Scientist: The target is a DUF427 domain-containing protein, and the binder is a nanobody.
Target sequence: MAKAMWNGQTVAESESFETVEGNIYFPEESVKREFLRPSSTSSSCPWKGQARYFTLLVDGQENPDAAWYYPDPKPAARSVKHHIAFWRGVEVSK
Starting nanobody, numbered straight along the chain: QVQLVESGGGSAQPGGSLRLSCAVSGSINNNVLIGWFRQAPGKQRELVARIIKPNSAMNYADSVKGRFTISRDNGWNTVYLQSNSLKPEDSAVYYCNVERYKTGTVDPYDYWGQGTQVTVSS

Folding the sequences together gives this model.
Amino acid sequence: MAKAMWNGQTVAESESFETVEGNIYFPEESVKREFLRPSSTSSSCPWKGQARYFTLLVDGQENPDAAWYYPDPKPAARSVKHHIAFWRGVEVSK
Amino acid sequence: QVQLVESGGGSAQPGGSLRLSCAVSGSINNNVLIGWFRQAPGKQRELVARIIKPNSAMNYADSVKGRFTISRDNGWNTVYLQSNSLKPEDSAVYYCNVERYKTGTVDPYDYWGQGTQVTVSS
Repeated sequence: MAKAMWNGQTVAESESFETVEGNIYFPEESVKREFLRPSSTSSSCPWKGQARYFTLLVDGQENPDAAWYYPDPKPAARSVKHHIAFWRGVEVSK
Repeated sequence: QVQLVESGGGSAQPGGSLRLSCAVSGSINNNVLIGWFRQAPGKQRELVARIIKPNSAMNYADSVKGRFTISRDNGWNTVYLQSNSLKPEDSAVYYCNVERYKTGTVDPYDYWGQGTQVTVSS
């Protein structure tokens, strides 16, 4: 069971997940969308492709760009398509 | 605690190349950004290039895109800046930086190296 927590709330929880580069990627359907806000931030990884981000907003506490995903991953990273990963102080455990 | 030591600076002709290295000692977690800033006399320190460790994303300042390449070894013990097609305006002290996020906070903790001088003749 993988779990992501921030500001006292579970933001994602799933028995099914991918692990890439030591990061847990949660199926997008297992993430509580009410905690996600759009972000204009993007970045590029040479082998995974272009990442897009969400800001977490939990009980009025904002964590900018604390979640990322790959909407169109390169072939070597196809397993993370439709998955969301967390960082920037989000507690992630399995 | 994280310690950062830069090397590889020096003098170059316009159009030349230098490879900067940052030796990273101490334990770094997955919640870090690692990269390079530079500061010319009388100017503010500016981002050159950085890697977001958890997803390996790379960001470059517009002024160096296509000329500079950031990279690292597999163990994150060394981060490199390959600086090609150097211009006099690239002359600055180059600093290695780690920006680290602790669980439960949004405020980063910054670590800086001592800097290495890059001088491109005019």
Nothing here has been tested at the bench: the structures and every effect on binding are a model's predictions.

Scientist: First, L33->R + S56->G on the starting design. Which way does binding to the target move?

Colleague: Upward: binding is predicted to improve, so both mutations carry forward. L33, in CDR1, packs against the target's W87, and R33 still does, though it brings a positive charge near the target's R88. In CDR2, S56 gives up a hydrogen bond to the target's E21, and G56 only grazes S44. M58 also loses its backbone pairing with S44. These contacts don't explain the gain, and the two mutations can't be separated.

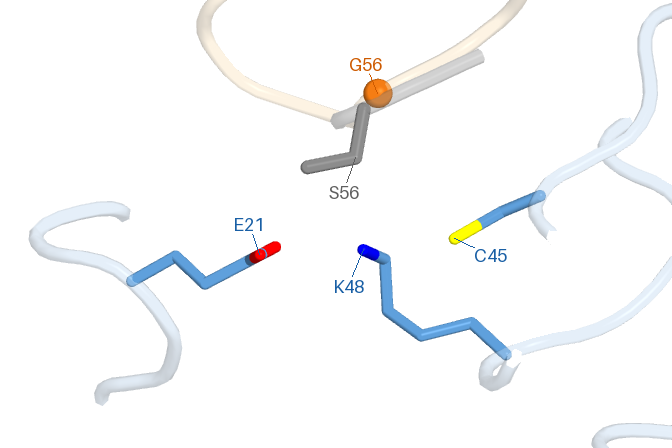
Close-up of S56->G near target residues E21, C45 and K48, with the old side chain in gray, the new one in orange and the target in blue. Dashes in these pictures mark polar contacts in a single prediction; a bond that most other predictions lack is treated as absent in the text.

Scientist: Now N31->Q + Y101->L. Would that tighten or loosen the grip on the target?

Colleague: Loosen it, and by a lot, according to the model. In the current lead, the N31 side chain in CDR1 hydrogen-bonds to the backbone of the target's R88 and G89, while Y101 in CDR3 packs on W87 and R88. The mutant has no binding arrangement the model trusts, so there are no new contacts to read. Perhaps leucine, lacking an aromatic ring, is a poorer partner for W87, but the pair was only tried together.

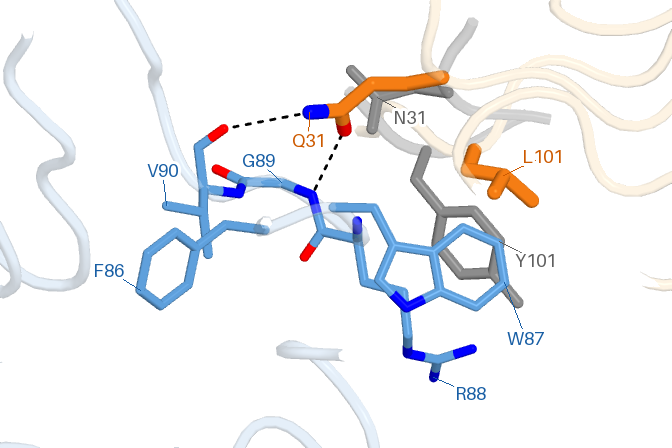
Close-up of N31->Q and Y101->L, with target residues F86, W87, R88, G89 and V90.

Scientist: Take N30->Y alone. Does the mutant gain or lose affinity compared with the current lead?

Colleague: It loses affinity, with a large predicted drop. N30 is a CDR1 residue whose side chain hydrogen-bonds to the backbone of the target's E21. With tyrosine there, the model can't place the nanobody reliably. Tyrosine can hydrogen-bond too, so my inference is that its bulk is the problem. As the only change, it carries the whole loss.

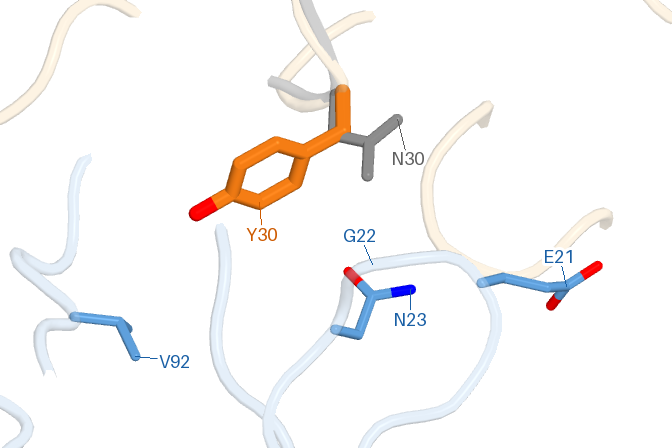
Close-up of N30->Y, with target residues E21, G22, N23 and V92.

Scientist: Next, N30->Q + V32->W + Y101->E. Up, down or flat?

Colleague: Down, steeply, in the prediction. N30 holds the backbone of the target's E21, V32 makes only slight contact with W87, and Y101 packs on W87 and R88. None of these can be traced in the mutant, because its pose isn't dependable. A glutamate near the target's R88 looks attractive on charge alone, yet it doesn't rescue this combination. Which mutation does the damage is unknown.

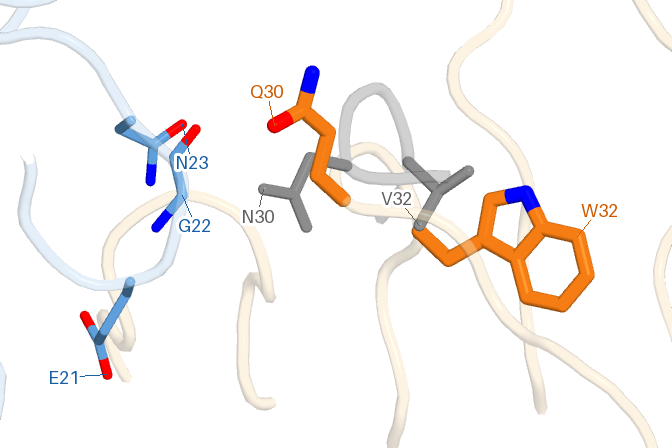
Close-up of N30->Q and V32->W, with target residues E21, G22 and N23.

Scientist: Does I52->P turn this into a better or a worse binder?

Colleague: A much worse binder, as modelled. I52 sits in CDR2 and lays a greasy side chain against the target's W87. With proline, the model no longer finds a binding pose it can stand behind. Proline is also nonpolar, so lost greasiness is not the obvious culprit; its rigidity may not suit this stretch of the loop. No other mutation shares the blame.

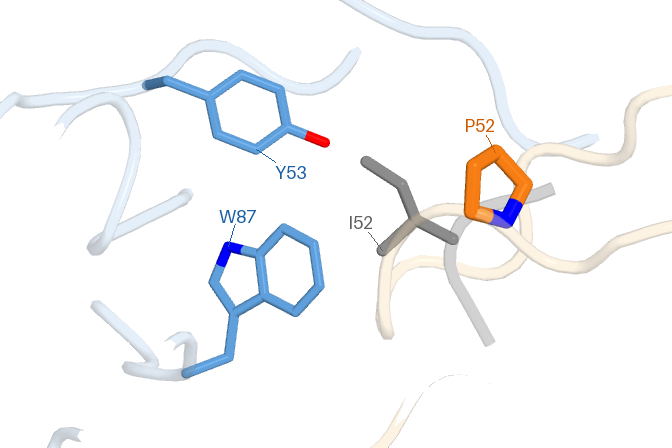
Close-up of I52->P, with target residues Y53 and W87.

Scientist: What's the verdict on I52->Q + G56->S + K102->P?

Colleague: Unfavourable, with far weaker binding expected. The current lead has I52 against the target's W87, G56 just reaching S44, and K102 in CDR3 lightly touching G89. The mutant's placement is too uncertain to say what replaces them. Glutamine would set a polar group against W87 where isoleucine offers a nonpolar one, which may hurt, but three mutations arrive at once.

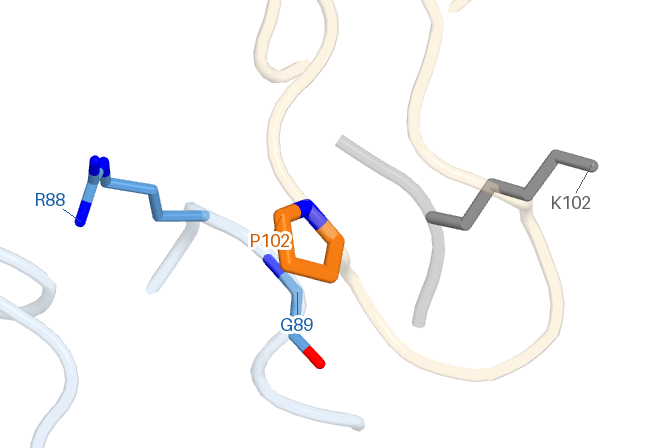
Close-up of K102->P, the variant laid onto the earlier design's pose, with target residues R88 and G89.

Scientist: And P54->R + N59->A + G104->Y: which direction does binding go?

Colleague: Sharply downward, by the model's estimate. P54 in CDR2 packs on the target's W68 and W87 and makes a backbone hydrogen bond to N23. G104 in CDR3 pairs backbone to backbone with G89. N59 has no steady contact to lose. The mutant yields no trustworthy pose. Arginine and tyrosine are both far larger than what they replace, so crowding is a fair guess, though not one we can pin on either.

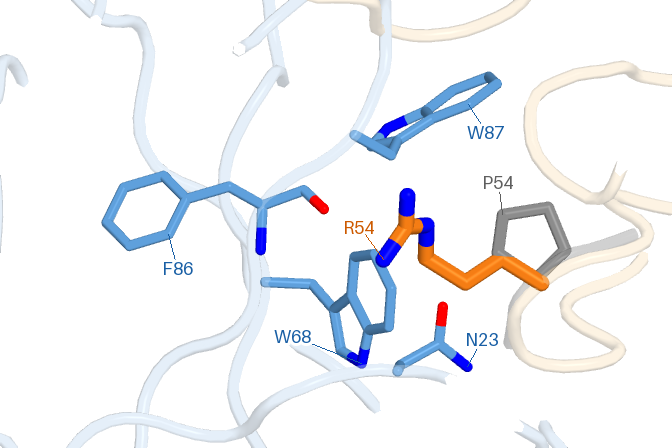
Close-up of P54->R, the variant laid onto the earlier design's pose, with target residues N23, W68, F86 and W87.

Scientist: Would T103->I tighten or loosen the grip?

Colleague: Tighten it, the model predicts, and the mutation is carried forward. Residue 103 is in CDR3 and packs on the target's E91 both before and after, so the listed contacts don't show where the gain comes from. Isoleucine is greasier than threonine, and that may help it bury against the target. Since this is a lone mutation, the credit is its own.

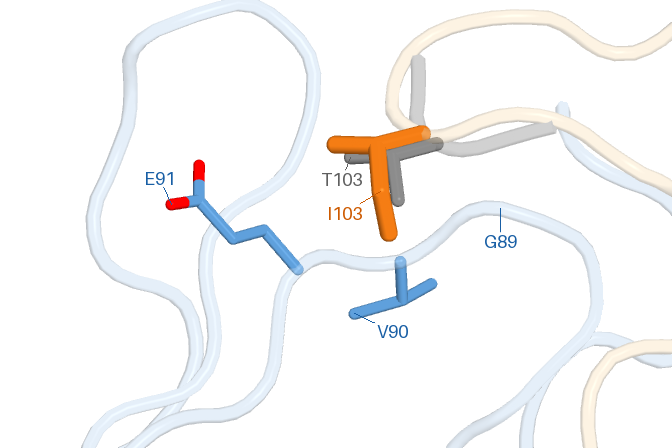
Close-up of T103->I, with target residues G89, V90 and E91.

Scientist: With I103 in place, try R33->Y + M58->E + V106->I. Gain or loss of affinity against the current lead?

Colleague: A large loss is predicted, and the contacts don't account for its size. Y33 still packs on the target's W87 and no longer sets a positive charge near R88. I106 keeps V106's packing on W6 and N63. E58 merely brushes S44. Y101 trades its packing on W87 for a hydrogen bond to R88, I103 also reaches G89, and N30 drops a hydrogen bond to N23. No single mutation can be blamed.

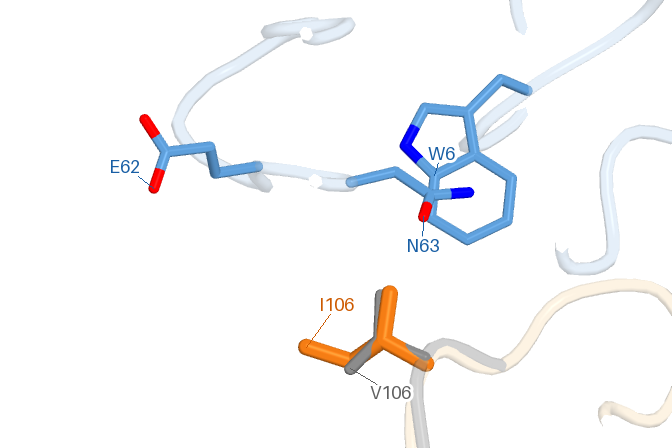
Close-up of V106->I, with target residues W6, E62 and N63.

Scientist: N31->H + N55->H: up, down or flat?

Colleague: Down, in the model's view, though less severely. H31 keeps the hydrogen bonds to the backbone of the target's R88 and G89 and adds packing on W87 and G89. In CDR2, H55 keeps its hydrogen bond to Y53 and its packing on W68, and now packs on Y53 too, but the backbone hydrogen bond to K48 is gone. That loss may matter; the two histidines can't be judged separately.

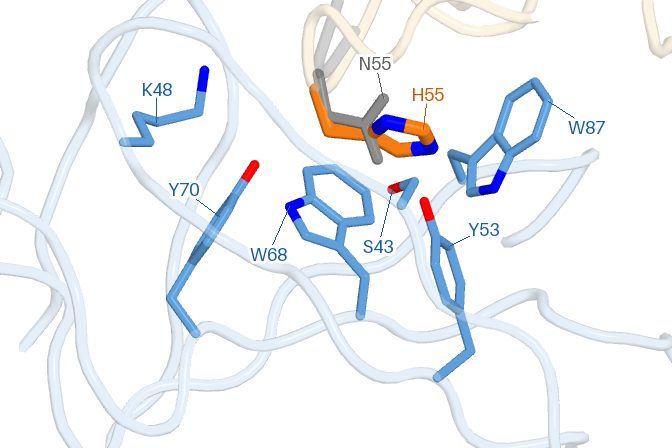
Close-up of N55->H, with target residues S43, K48, Y53, W68, Y70 and W87.

Scientist: Now R33->Y + N55->H + G56->S. A better or a worse binder?

Colleague: A better one, by prediction, and all three mutations are carried forward. Y33 stays on the target's W87 without the like charge near R88. H55 keeps the backbone hydrogen bond to K48, bonds to Y53 and Y70, and packs on W68 and Y70. S56 touches its surroundings lightly. M58 pairs with S44 again, the N59 side chain bonds to the backbone of S42, and Y101 bonds to R88. In exchange, N30 loses N23, N31 loses G89, and Y101 leaves W87. The aromatic contact at Y70 may contribute, but the credit is shared.

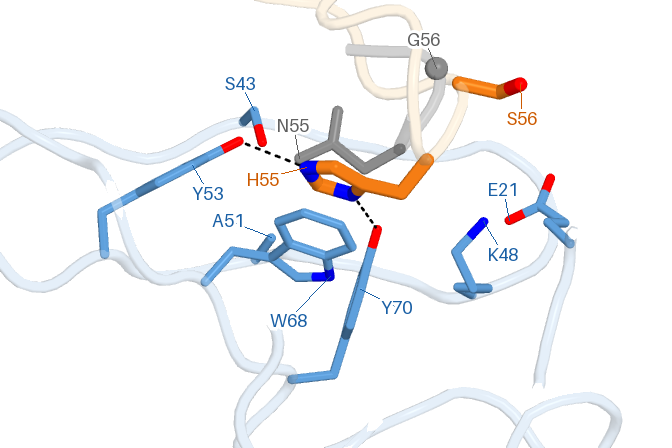
Close-up of N55->H and G56->S, with target residues E21, S43, K48, A51, Y53, W68 and Y70.

Scientist: What's the verdict on N31->D + N59->P?

Colleague: Unfavourable, with much weaker binding forecast. In the current lead both asparagine side chains hold target backbone: N31 at R88, N59 at S42. The mutant has no pose worth reading. Proline's side chain has no polar group, so it cannot replace the hydrogen bond from N59. What aspartate does by itself stays open.

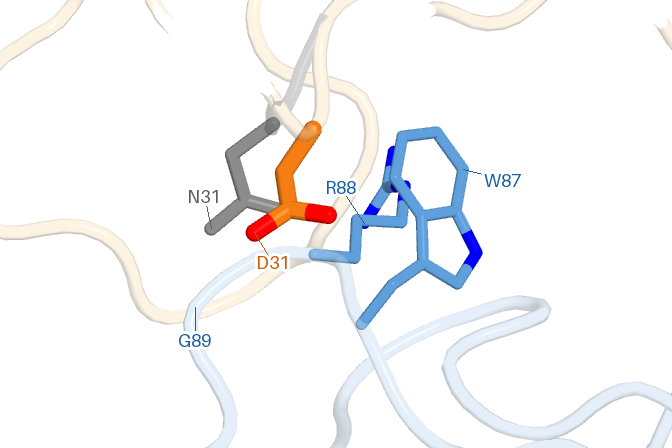
Close-up of N31->D, the variant laid onto the earlier design's pose, with target residues W87, R88 and G89.

Scientist: H55->N + V106->I: which way does binding go?

Colleague: Down, and far down, in the computed result. N55 keeps the backbone hydrogen bond to the target's K48, the bond to Y53 and the packing on W68, but loses both its hydrogen bond to Y70 and its packing there. I106 still packs on W6 and N63, as V106 does. Asparagine is smaller and not aromatic, which may be why Y70 is lost. Whether that explains the whole drop is unclear, since I106 came with it.

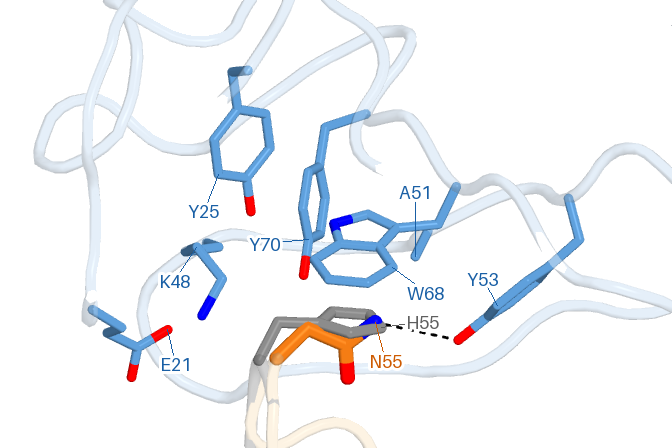
Close-up of H55->N, with target residues E21, Y25, K48, A51, Y53, W68 and Y70.

Scientist: Would Y33->A + I103->N tighten or loosen things?

Colleague: Loosen them, the model suggests. A33 still touches the target's W87, but N103 only skims G89, V90 and E91 where I103 packs on E91, and V106 lets go of N63. There are gains: the binder's I52 packs on Y53, and its E99 forms a salt bridge with R88, although its R50 also puts a like charge near R88. Both new side chains are less greasy than isoleucine or smaller than tyrosine, so thinner packing is a plausible cause.

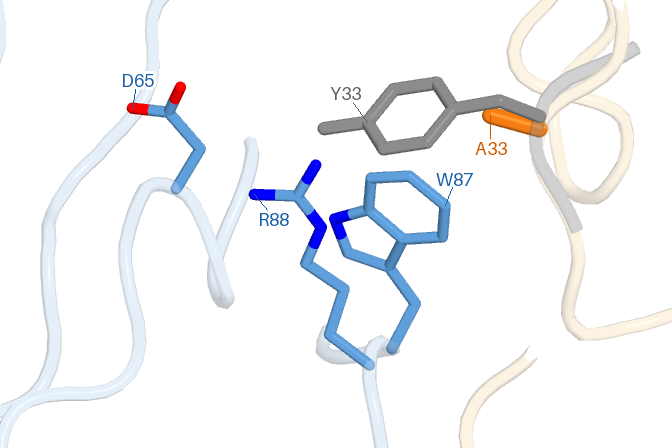
Close-up of Y33->A, with target residues D65, W87 and R88.

Scientist: Y33->F + G104->A + T105->M. Does that gain or lose affinity compared with the current lead?

Colleague: It loses a great deal, on the model's reckoning. F33 still packs on the target's W87, so the visible damage is in CDR3. A104 lacks the backbone pairing with G89, M105 loses T105's light touches on W6, R88 and G89, I103 comes off E91, and V106 comes off N63. Even alanine's small added bulk might disturb the tight spot at 104, but the trio can't be untangled.

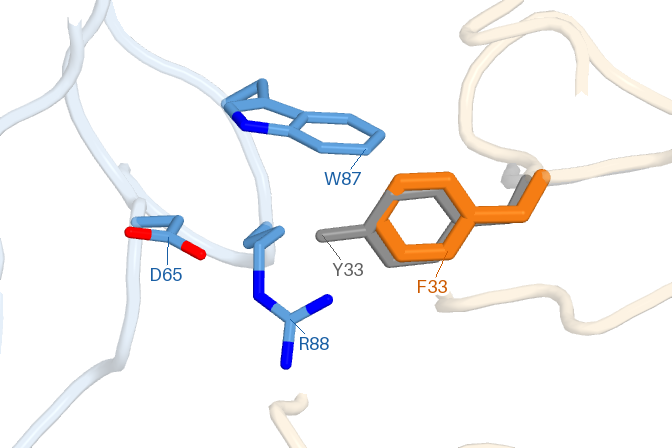
Close-up of Y33->F, with target residues D65, W87 and R88.

Scientist: Y33->D + P54->G: up, down or flat?

Colleague: Down, by a wide predicted margin. D33 still contacts the target's W87, and G54 keeps the backbone hydrogen bond to N23 but not the packing on W68 and W87; glycine has no side chain to pack with, which probably costs something. N31 loses the backbone of R88, and H55 swaps Y70 for W87. S56 gains a hydrogen bond to E21, while the binder's R50 sits near R88 with the same charge.

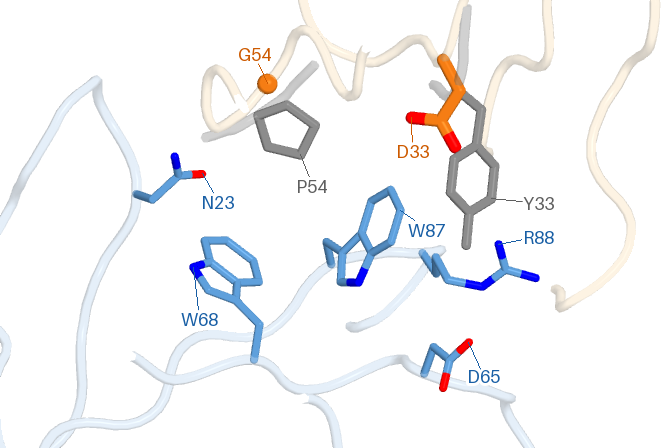
Close-up of Y33->D and P54->G, with target residues N23, D65, W68, W87 and R88.

Scientist: Is I52->E + Y101->V + G104->A a better or a worse binder?

Colleague: Much worse, the prediction says. E52 actually adds a hydrogen bond to the target's Y53 and packs on Y53 and W87. Elsewhere, V101 hardly meets R88, A104 packs on W6 but loses its pairing with G89, H55 loses its bond to Y53 and its packing on Y70, and I103 shifts from E91 to W6 and R88. N31 now packs on R88. Valine's side chain can't hydrogen-bond as tyrosine's does, a likely part of the loss.

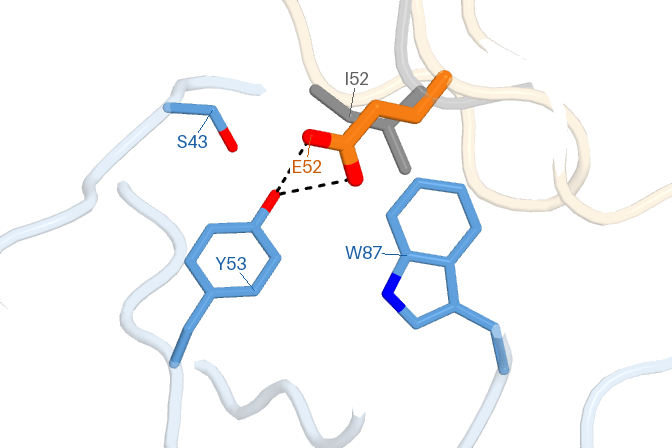
Close-up of I52->E, with target residues S43, Y53 and W87.

Scientist: What's the verdict on S56->F?

Colleague: Neutral: predicted binding is about the same, so S56 stays. The serine lightly touches the target's E21, S44, C45 and P46, whereas the phenylalanine packs on E21. An aromatic ring beside an acidic side chain is not an obvious match, which may be why the extra packing brings no gain.

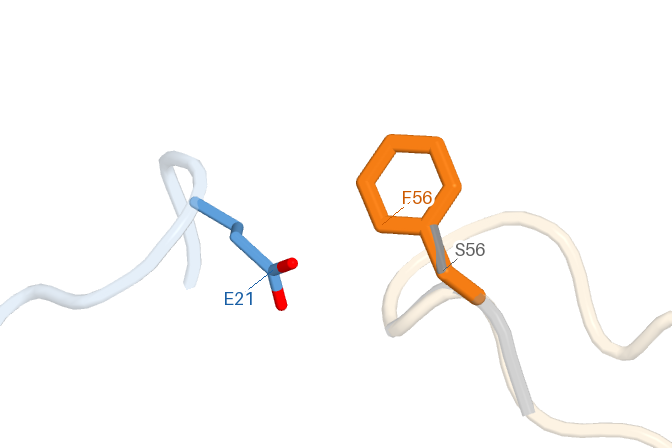
Close-up of S56->F, with target residue E21.

Scientist: And M58->N: which direction?

Colleague: No real change is expected, and M58 stays. Either residue makes the same backbone-to-backbone hydrogen bond with the target's S44. That bond doesn't rely on the side chain, which would fit the flat result.

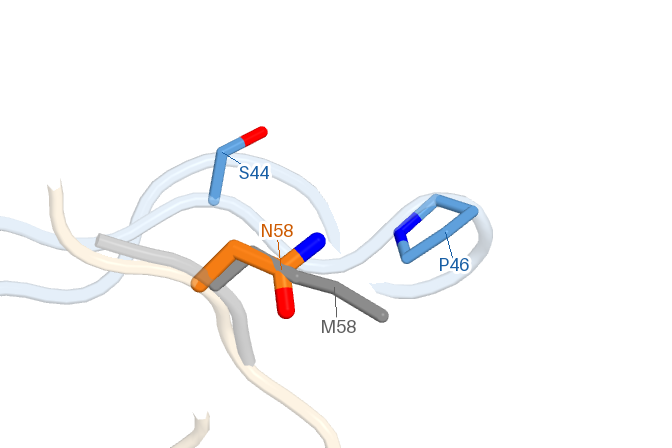
Close-up of M58->N, with target residues S44 and P46.

Scientist: Which design finishes best, and how does it compare with the start?

Colleague: The one carrying L33->Y, N55->H and T103->I, with serine back at 56. It is predicted to bind far better than the starting design, with a confidently modelled interface.
Best design: QVQLVESGGGSAQPGGSLRLSCAVSGSINNNVYIGWFRQAPGKQRELVARIIKPHSAMNYADSVKGRFTISRDNGWNTVYLQSNSLKPEDSAVYYCNVERYKIGTVDPYDYWGQGTQVTVSS

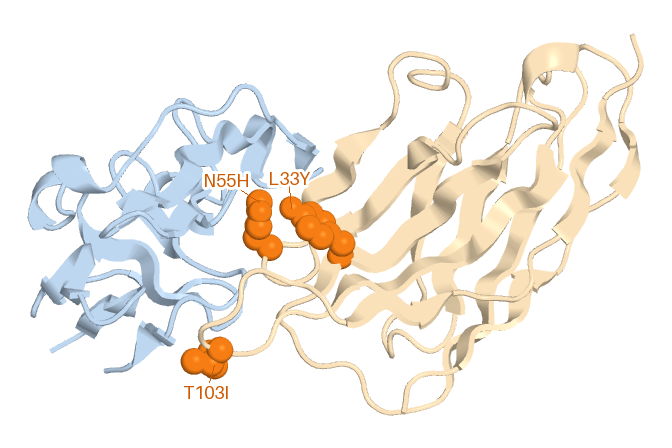
The whole final complex, target in pale blue and binder in pale orange, with the side chains that differ from the start as orange spheres.

Scientist: So what does this target want from a binder?

Colleague: The predictions favor nonpolar and aromatic side chains around the target's W87 and W68. That means I52 and P54 in CDR2, with tyrosine at 33. Proline at 52 fails by itself; the other replacements at 52, 54 and Y33 fail only in company, so they are cautions, not proofs.

At 55, histidine looks useful when it reaches Y53 and Y70 and the backbone bond to K48 survives, but it also appears in a weaker mutant. At 103, isoleucine is the clearest gain, since it was tested alone.

Small polar side chains suit CDR1: keep N30, where tyrosine alone is costly, and preferably N31, which holds the backbone of R88. N59 does similar work at S42. In CDR3, keep Y101 for R88, G104 for its pairing with G89, and V106 against W6 and N63. Every mutant that changes one of these three is predicted to be far worse, though always with other mutations present.

Positions 56 and 58 look more forgiving: phenylalanine and asparagine, respectively, change little there. Avoid bulk at 30, proline at 52, and trading away backbone hydrogen bonds for new side-chain contacts.